Researcher: Which surface of the target does this nanobody cover? The target is a RelE/ParE family toxin from a type II toxin-antitoxin system of Alphaproteobacteria, and both chains are numbered sequentially.

Target: MTRALKFRPAARRNVKRLAVFLGEAPESIADALIRKLENETDRLRRTPFIGRPLRDTPLREWITRYGRSAYVIRYTVSDKAVTIVRLWHGKENRPR

Starting binder: QVQLVESGGGSVQAGGSLRLSCAASGRTDSIRTMAWFRQAPGKERENVAVIYLQFGLTYYAESVKGRFTISRDNAKNTVYLQMNSLKPEDTAVYYCAAAERSSGSLSSPPYYNYWGQGTQVTVSS

The predicted pose of the binder on its target:
């Protein structure tokens, strides 16, 4: 049984800000990043527990890399859905 | 298995506005990207605007930036093209296109799996 993939409005705004920062032409680096993020969020839909849980919350985080940068996807999991809450650029990928 | 139906085309004087609609039906849950293309007589079909359905991210051809807006109805599988400040050079058949998850160029027709039959837009001086 496959969970739905949902995006909170803040997550959609986060992606739009990332795209503006990197350029918006369809052939741009921003397009490749957006496709990477689509693939990663679909991966979280299929395998939602690979992200690390945030202590004492229903939230999880998945960190992915694209080029020289890390990107953080914060999400929740229910029986019926994976909900993407926020996405942002990490300045560097630190384990702590 | 996806059908796309455009509507909203017609004739308008330069400076006017039109709103095109593209209704998607059938097995639409696999569609990730929708776009508008246009083709004037004797010219190649060209990309006008693109929308990533999951994020709502949009791209526009340089010739239409600031004048055209692509959008979607979240409750329906419908994408719109609001065309403002129309010019005679915008005269063309406008096509709706849709793609499943794909690689390649979003501005290129082969990227898109499904196409509507087109709607004519005519802008007179």
């Amino acid at each position: 049984m496959t969970r739905a993939l949902k995006f909170r409005p803040a997550a959609r705004r986060n992606v739009k800000r990332l795209a503006v920062f990197l350029g918006e032409a369809p052939e741009s680096i921003a397009d490749a990043l957006i496709r990477k993020l689509e693939n990663e969020t679909d991966r979280l839909r299929r395998t939602p527990f690979i992200g690390r849980p945030l202590r004492d919350t229903p939230l999880r985080e998945w960190i992915t890399r694209y080029g020289r940068s890390a990107y953080v996807i914060r999400y929740t999991v229910s029986d019926k859905a994976v909900t993407i809450v926020r996405l942002w650029h990490g300045k560097e990928n630190r384990p702590r | 298995q996806v059908q796309l139906v455009e509507s909203g085309g017609g004739s308008v004087q330069a400076g006017g506005s039109l709103r095109l609609s593209c209704a998607a039906s059938g097995r639409t849950d696999s569609i990730r990207t929708m776009a508008w293309f246009r083709q004037a007589p004797g010219k190649e079909r060209e990309n006008v605007a693109v929308i990533y359905l999951q994020f709502g991210l949009t791209y526009y051809a340089e010739s239409v930036k600031g004048r055209f807006t692509i959008s979607r109805d979240n409750a329906k599988n419908t994408v719109y093209l609001q065309m403002n400040s129309l010019k005679p050079e915008d005269t063309a058949v406008y096509y709706c296109a849709a793609a499943e998850r794909s690689s390649g160029s979003l501005s290129s027709p082969p990227y898109y799996n499904y196409w509507g039959q087109g709607t004519q837009v005519t802008v007179s001086s």

Modeller: A mostly helical face with an adjoining strand. The binder's CDR2 covers a hydrophobic patch formed by the target's Phe7, Val15, Ile34 and Leu37, while CDR3 reaches the target's polar Glu27, Asp31 and Asn39. Every structure and effect here is computed rather than measured.

Researcher: Does Y111W, in CDR3, weaken the interaction?

Modeller: Yes, the predicted interaction is far weaker. The binder's Tyr111 only grazes the target's Arg35, and with tryptophan the model finds no reliable binding arrangement. The larger ring may fit poorly, but so faint a contact explains little.

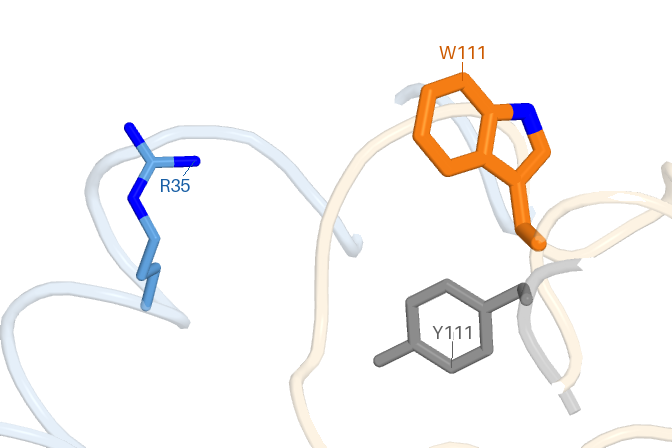
Y111W beside the target's Arg35, with the old side chain gray, the new one orange and target residues blue. The close-ups each come from a single predicted structure, whose polar contacts are dashed; the text goes by what most predictions agree on, which may be fewer bonds.

Researcher: Does the Q54I variant, in CDR2, lose affinity?

Modeller: No, it gains predicted affinity and becomes the current lead. Glutamine lies against the target's Leu5 and Phe7. Isoleucine keeps Phe7 and adds packing and a backbone hydrogen bond with the target's Glu38, while the binder's Arg32 gains a salt bridge to the target's Asp42. A branched hydrophobic side chain probably seats the loop better.

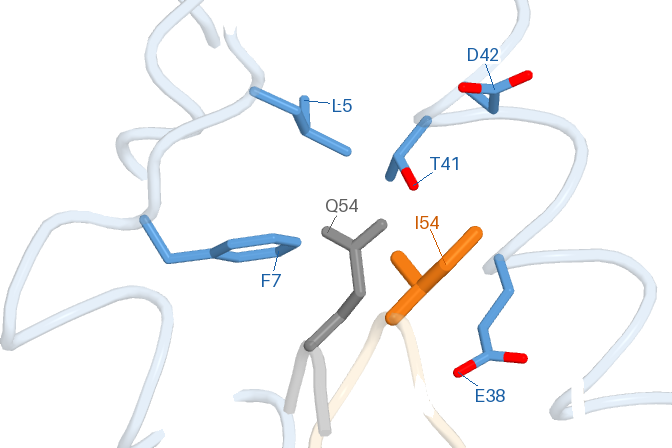
Q54I with the target's Leu5, Phe7 and Glu38.

Researcher: Is L106T, in CDR3, an upgrade?

Modeller: No, a predicted downgrade. Leucine rests against the target's Glu27 and Asp31, with a backbone hydrogen bond to Glu27. Threonine merely brushes Asp31, so it is probably too short.

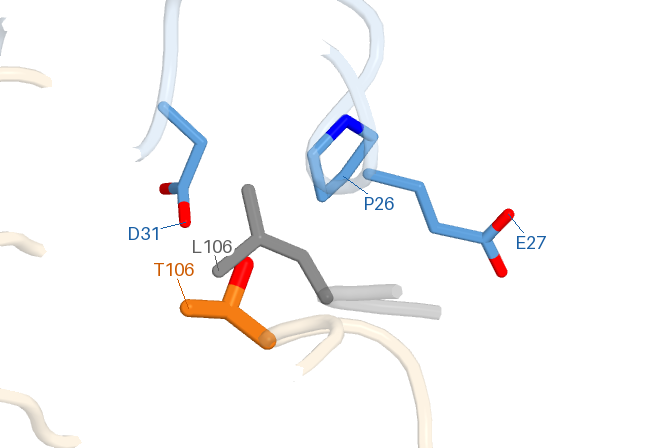
L106T near the target's Glu27 and Asp31.

Researcher: Does binding get worse or better with F55R, in CDR2?

Modeller: Much worse, the prediction says, with no dependable placement of the binder. Phenylalanine nestles among the target's Phe7, Val15, Leu37, Glu38 and Thr41. Burying a charge in that largely hydrophobic pocket is likely to be costly.

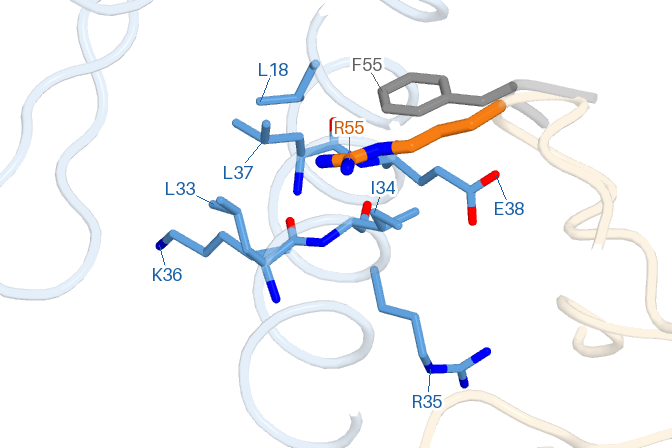
F55R laid onto the earlier design's pose, near the target's Ile34, Leu37 and Glu38.

Researcher: Is the F55I variant worse at binding than the current lead?

Modeller: No, it is predicted to be about equivalent, and the lead keeps phenylalanine. Isoleucine retains the target's Phe7, Val15 and Glu38 but gives up Leu37 and Thr41. Hydrophobic character seems to matter more here than an aromatic ring.

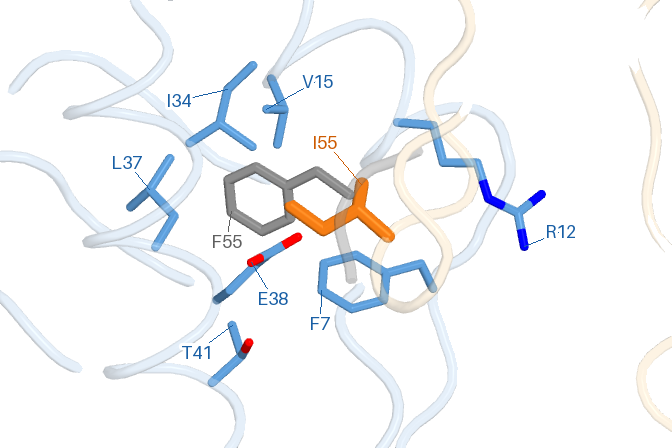
F55I among the target's Phe7, Val15, Leu37 and Glu38.

Researcher: If R32D in CDR1 were made with Y52E and Y59F in CDR2, would binding suffer?

Modeller: Yes, predicted binding suffers badly, and no credible complex emerges. In the lead, the binder's Arg32 pairs with the target's Asp42. Its Tyr52 hydrogen-bonds to the target's Asp31 and lies along Ile34, Arg35 and Glu38, while its Tyr59 just skims Ile34. New acids facing an acidic helix plausibly repel it, though no single substitution can be blamed.

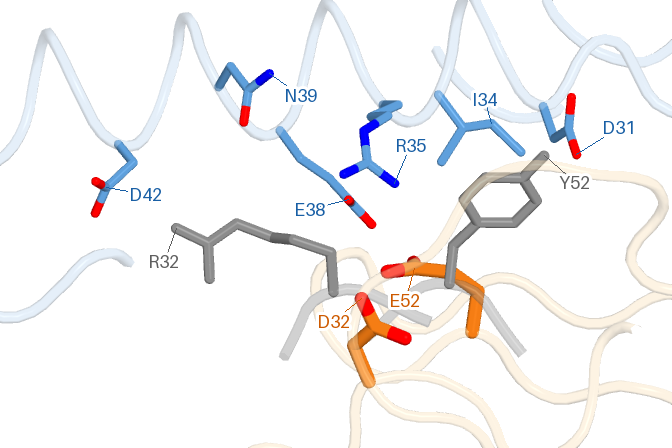
Y52E and R32D with the target's Asp31, Glu38 and Asp42.

Researcher: Does I54G weaken the interaction?

Modeller: Yes, greatly, in the model. Glycine keeps the backbone hydrogen bond to the target's Glu38 but has no side chain to set against Phe7 or Glu38. The binder's Tyr52 also loses the target's Glu38, suggesting that isoleucine braces its neighbours.

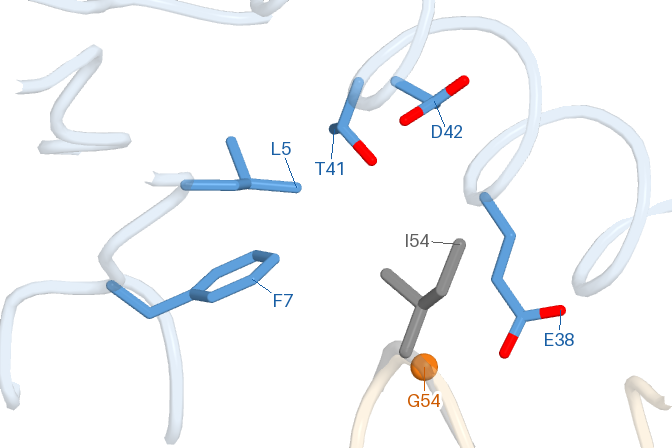
I54G beside the target's Phe7 and Glu38.

Researcher: Does the variant with T33E in CDR1 and F55V lose affinity?

Modeller: Yes, predicted affinity is lost. The binder's Thr33 hydrogen-bonds to the target's Arg35; glutamate makes that a salt bridge but sits close to the like-charged Asp31. Valine no longer reaches the target's Leu37 or Thr41, and the binder shifts. Either substitution could be responsible.

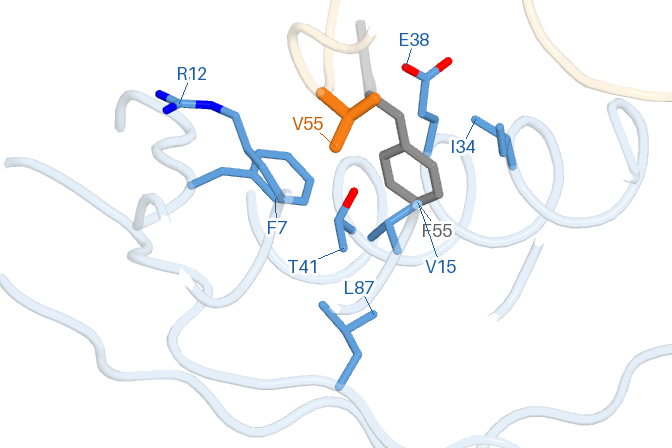
F55V among the target's Phe7, Arg12, Val15 and Glu38.

Researcher: Is R32Y an upgrade?

Modeller: No, more of a sidegrade by prediction, so the lead stands. Tyrosine trades the salt bridge with the target's Asp42 for glancing contact with Arg35, Glu38 and Asn39. That bridge appears dispensable.

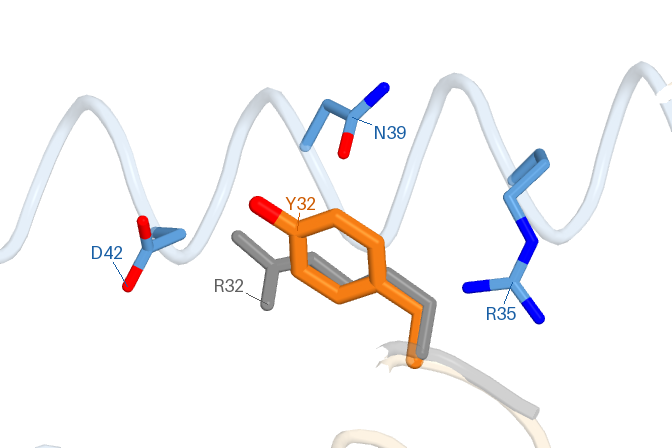
R32Y near the target's Arg35, Asn39 and Asp42.

Researcher: Does binding get worse or better with I54V?

Modeller: Most likely neither, according to the model, and isoleucine stays. Valine loses the backbone hydrogen bond to the target's Glu38 but still presses against Phe7 and Glu38. Since glycine does the reverse, side-chain packing looks like the more important part.

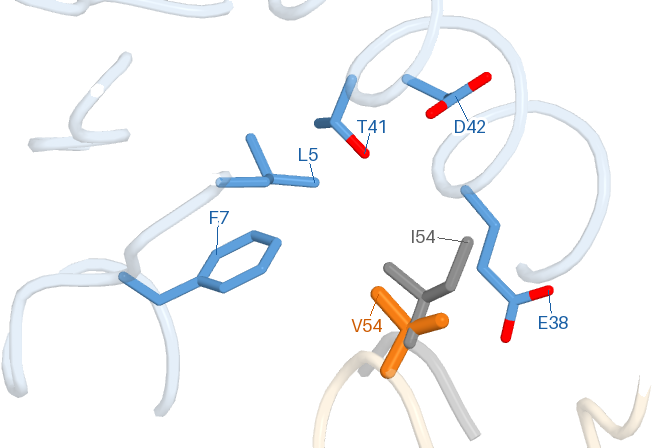
I54V beside the target's Phe7 and Glu38.

Researcher: Is the variant with Y52W, I54Y and, in CDR3, S105Y worse than the current lead?

Modeller: Yes, it is predicted to be far worse, with no trustworthy docking. The binder's Tyr52 and Ile54 already fit against the target, and its Ser105 hydrogen-bonds to the target's Glu27. Enlarging them all may crowd the interface, but their effects cannot be separated.

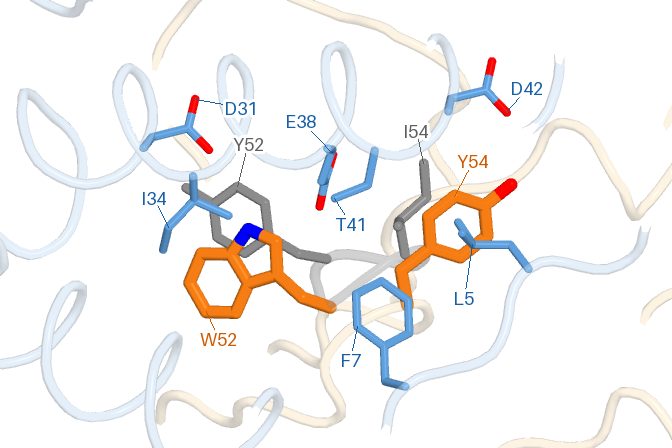
Y52W and I54Y with the target's Phe7, Asp31, Ile34 and Glu38.

Researcher: If Y52F, I54L and, in CDR3, S107V were made, would binding suffer?

Modeller: Yes, severely in the prediction, which settles on no convincing complex. Phenylalanine lacks the hydroxyl that bonds to the target's Asp31, leucine branches differently beside Phe7, and valine removes a polar group near Glu27. Any of these modest changes might contribute.

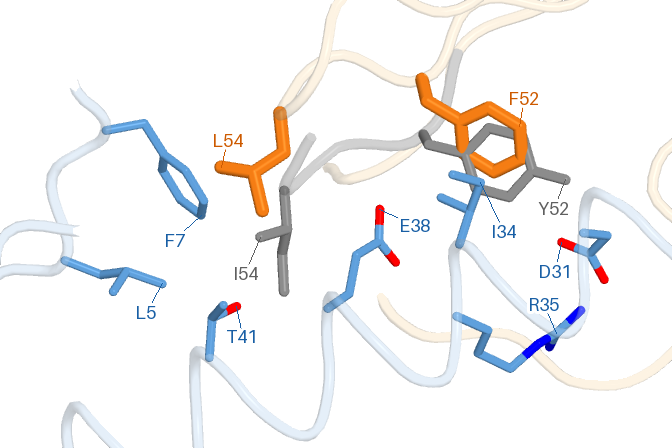
I54L and Y52F with the target's Phe7, Asp31, Ile34 and Glu38.

Researcher: Do R32K, T33I and L106R together weaken the interaction?

Modeller: No, the modelled interaction tightens, and this becomes the current lead. Lysine keeps the salt bridge to the target's Asp42, while isoleucine gives up threonine's hydrogen bond to Arg35. The binder's Arg106 lies along the target's Glu27 and forms a salt bridge with it. Length and positive charge plausibly suit that spot, but the gain belongs to the set.

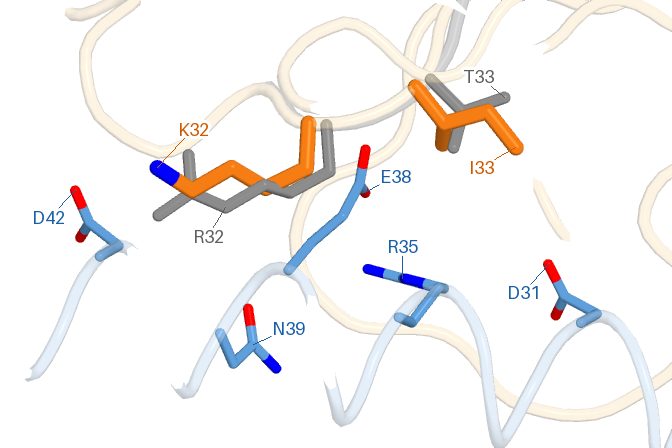
R32K and T33I near the target's Asp31, Arg35 and Asp42.

Researcher: Does the variant with G56K in CDR2 and E100A in CDR3 lose affinity?

Modeller: No, it gains computed affinity and takes over as the lead. Lysine sits near the target's like-charged Arg12, where glycine has no lasting contact, and alanine loses a backbone hydrogen bond to the target's Arg35. The binder's Ile54 does gain a backbone bond to Arg12, and a more positive binder may suit the acidic helix, but the contacts do not clearly explain the gain.

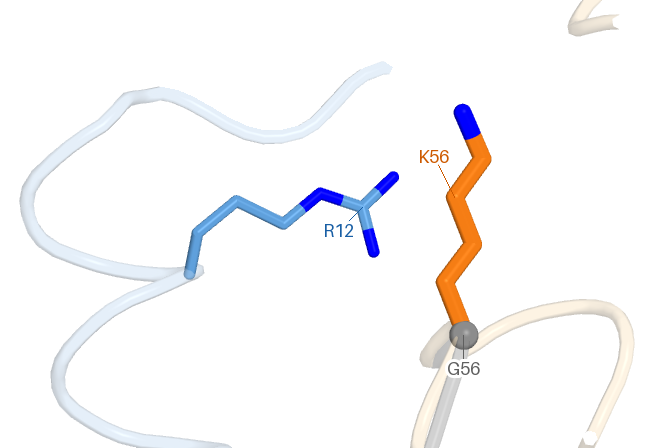
G56K beside the target's Arg12.

Researcher: Is Y52K an upgrade?

Modeller: No, a large predicted downgrade. Lysine forms a salt bridge with the target's Glu38 but abandons tyrosine's hydrogen bond to Asp31 and its contact with Ile34 and Arg35. A complementary charge apparently cannot replace the ring and hydroxyl.

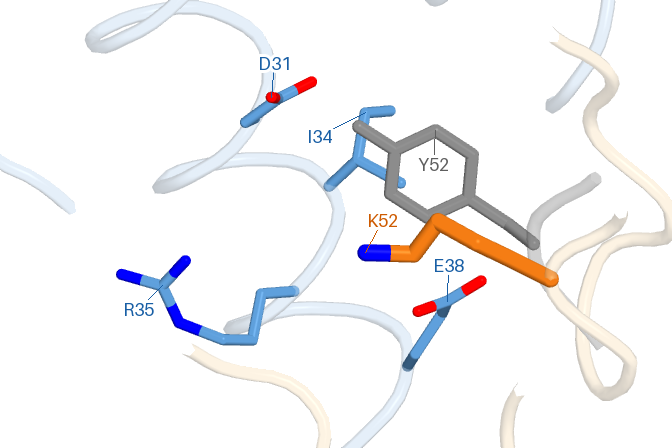
Y52K with the target's Asp31, Ile34, Arg35 and Glu38.

Researcher: Does binding get worse or better with A99G, in CDR3?

Modeller: Better, the model suggests, making this the current lead. Neither residue has a steady contact with the target. The binder's Lys32 engages the target's Asp42 more firmly, while its Tyr52 loses some packing. Glycine may let the loops settle differently, an indirect effect at best.

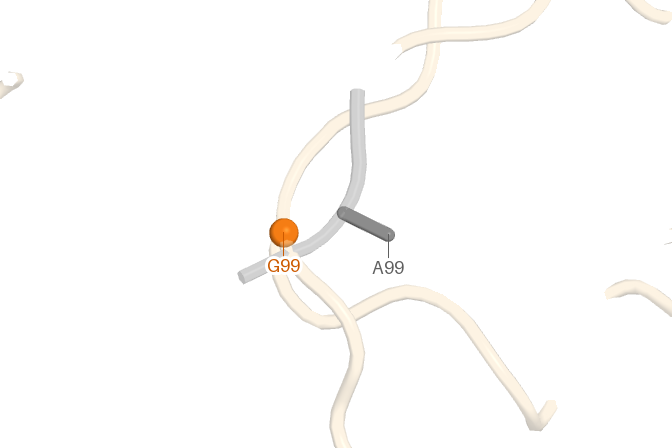
A99G, with no target residue close enough to be drawn.

Researcher: Is the variant with Y59M and Y111W worse than the current lead?

Modeller: Yes, it is worse in the prediction. The binder's position 59 makes only light contact either way. In this lead, however, its Tyr111 hydrogen-bonds to the target's Asp31 and Arg35, and tryptophan touches both without those bonds. Given how Y111W fares alone, it is the likelier cause.

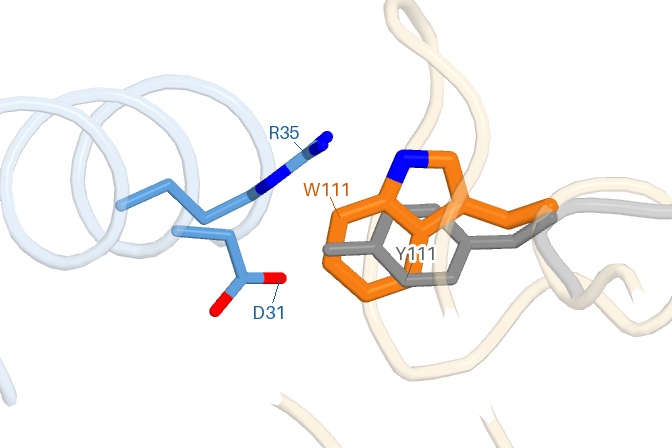
Y111W beside the target's Asp31 and Arg35.

Researcher: If G104S were made in CDR3, would binding suffer?

Modeller: No, predicted binding holds steady, and the lead keeps glycine. Glycine only grazes the target's Ser28 and Asp31, and serine makes no lasting contact, so little seems to be at stake.

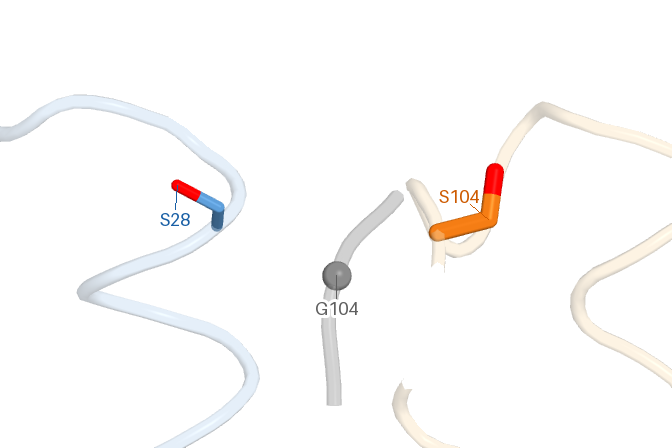
G104S near the target's Ser28.

Researcher: Which design comes out best overall?

Modeller: The one carrying R32K, T33I, Q54I, G56K, A99G, E100A and L106R. It is predicted to bind far better than the start, with a confidently modelled interface.

Final binder: QVQLVESGGGSVQAGGSLRLSCAASGRTDSIKIMAWFRQAPGKERENVAVIYLIFKLTYYAESVKGRFTISRDNAKNTVYLQMNSLKPEDTAVYYCAAGARSSGSRSSPPYYNYWGQGTQVTVSS

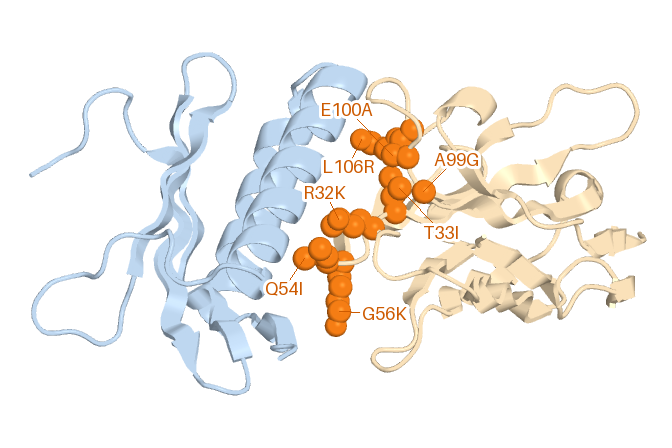
The whole final complex, with the target pale blue, the binder pale orange and side chains that differ from the start as orange spheres.

Researcher: What does this target want from a binder?

Modeller: The predictions favor a hydrophobic CDR2 core: isoleucine or valine at binder position 54 and phenylalanine or isoleucine at 55, against the target's Phe7, Val15 and Glu38, with the binder's Leu57 covering the target's Ala19 and Ile34. They favor tyrosines at binder positions 52 and 111, both hydrogen-bonding to the target's Asp31.

At the edges, the best design meets the target's Glu27 with a long arginine at 106 and serines at 105 and 107. Its Lys32 pairs with the target's Asp42, though that pairing seems optional.

The predictions argue against glycine at binder position 54, arginine at 55, lysine at 52, threonine at 106 and tryptophan at 111. New acids facing the acidic helix also look unfavorable, although they appear only in combined substitutions.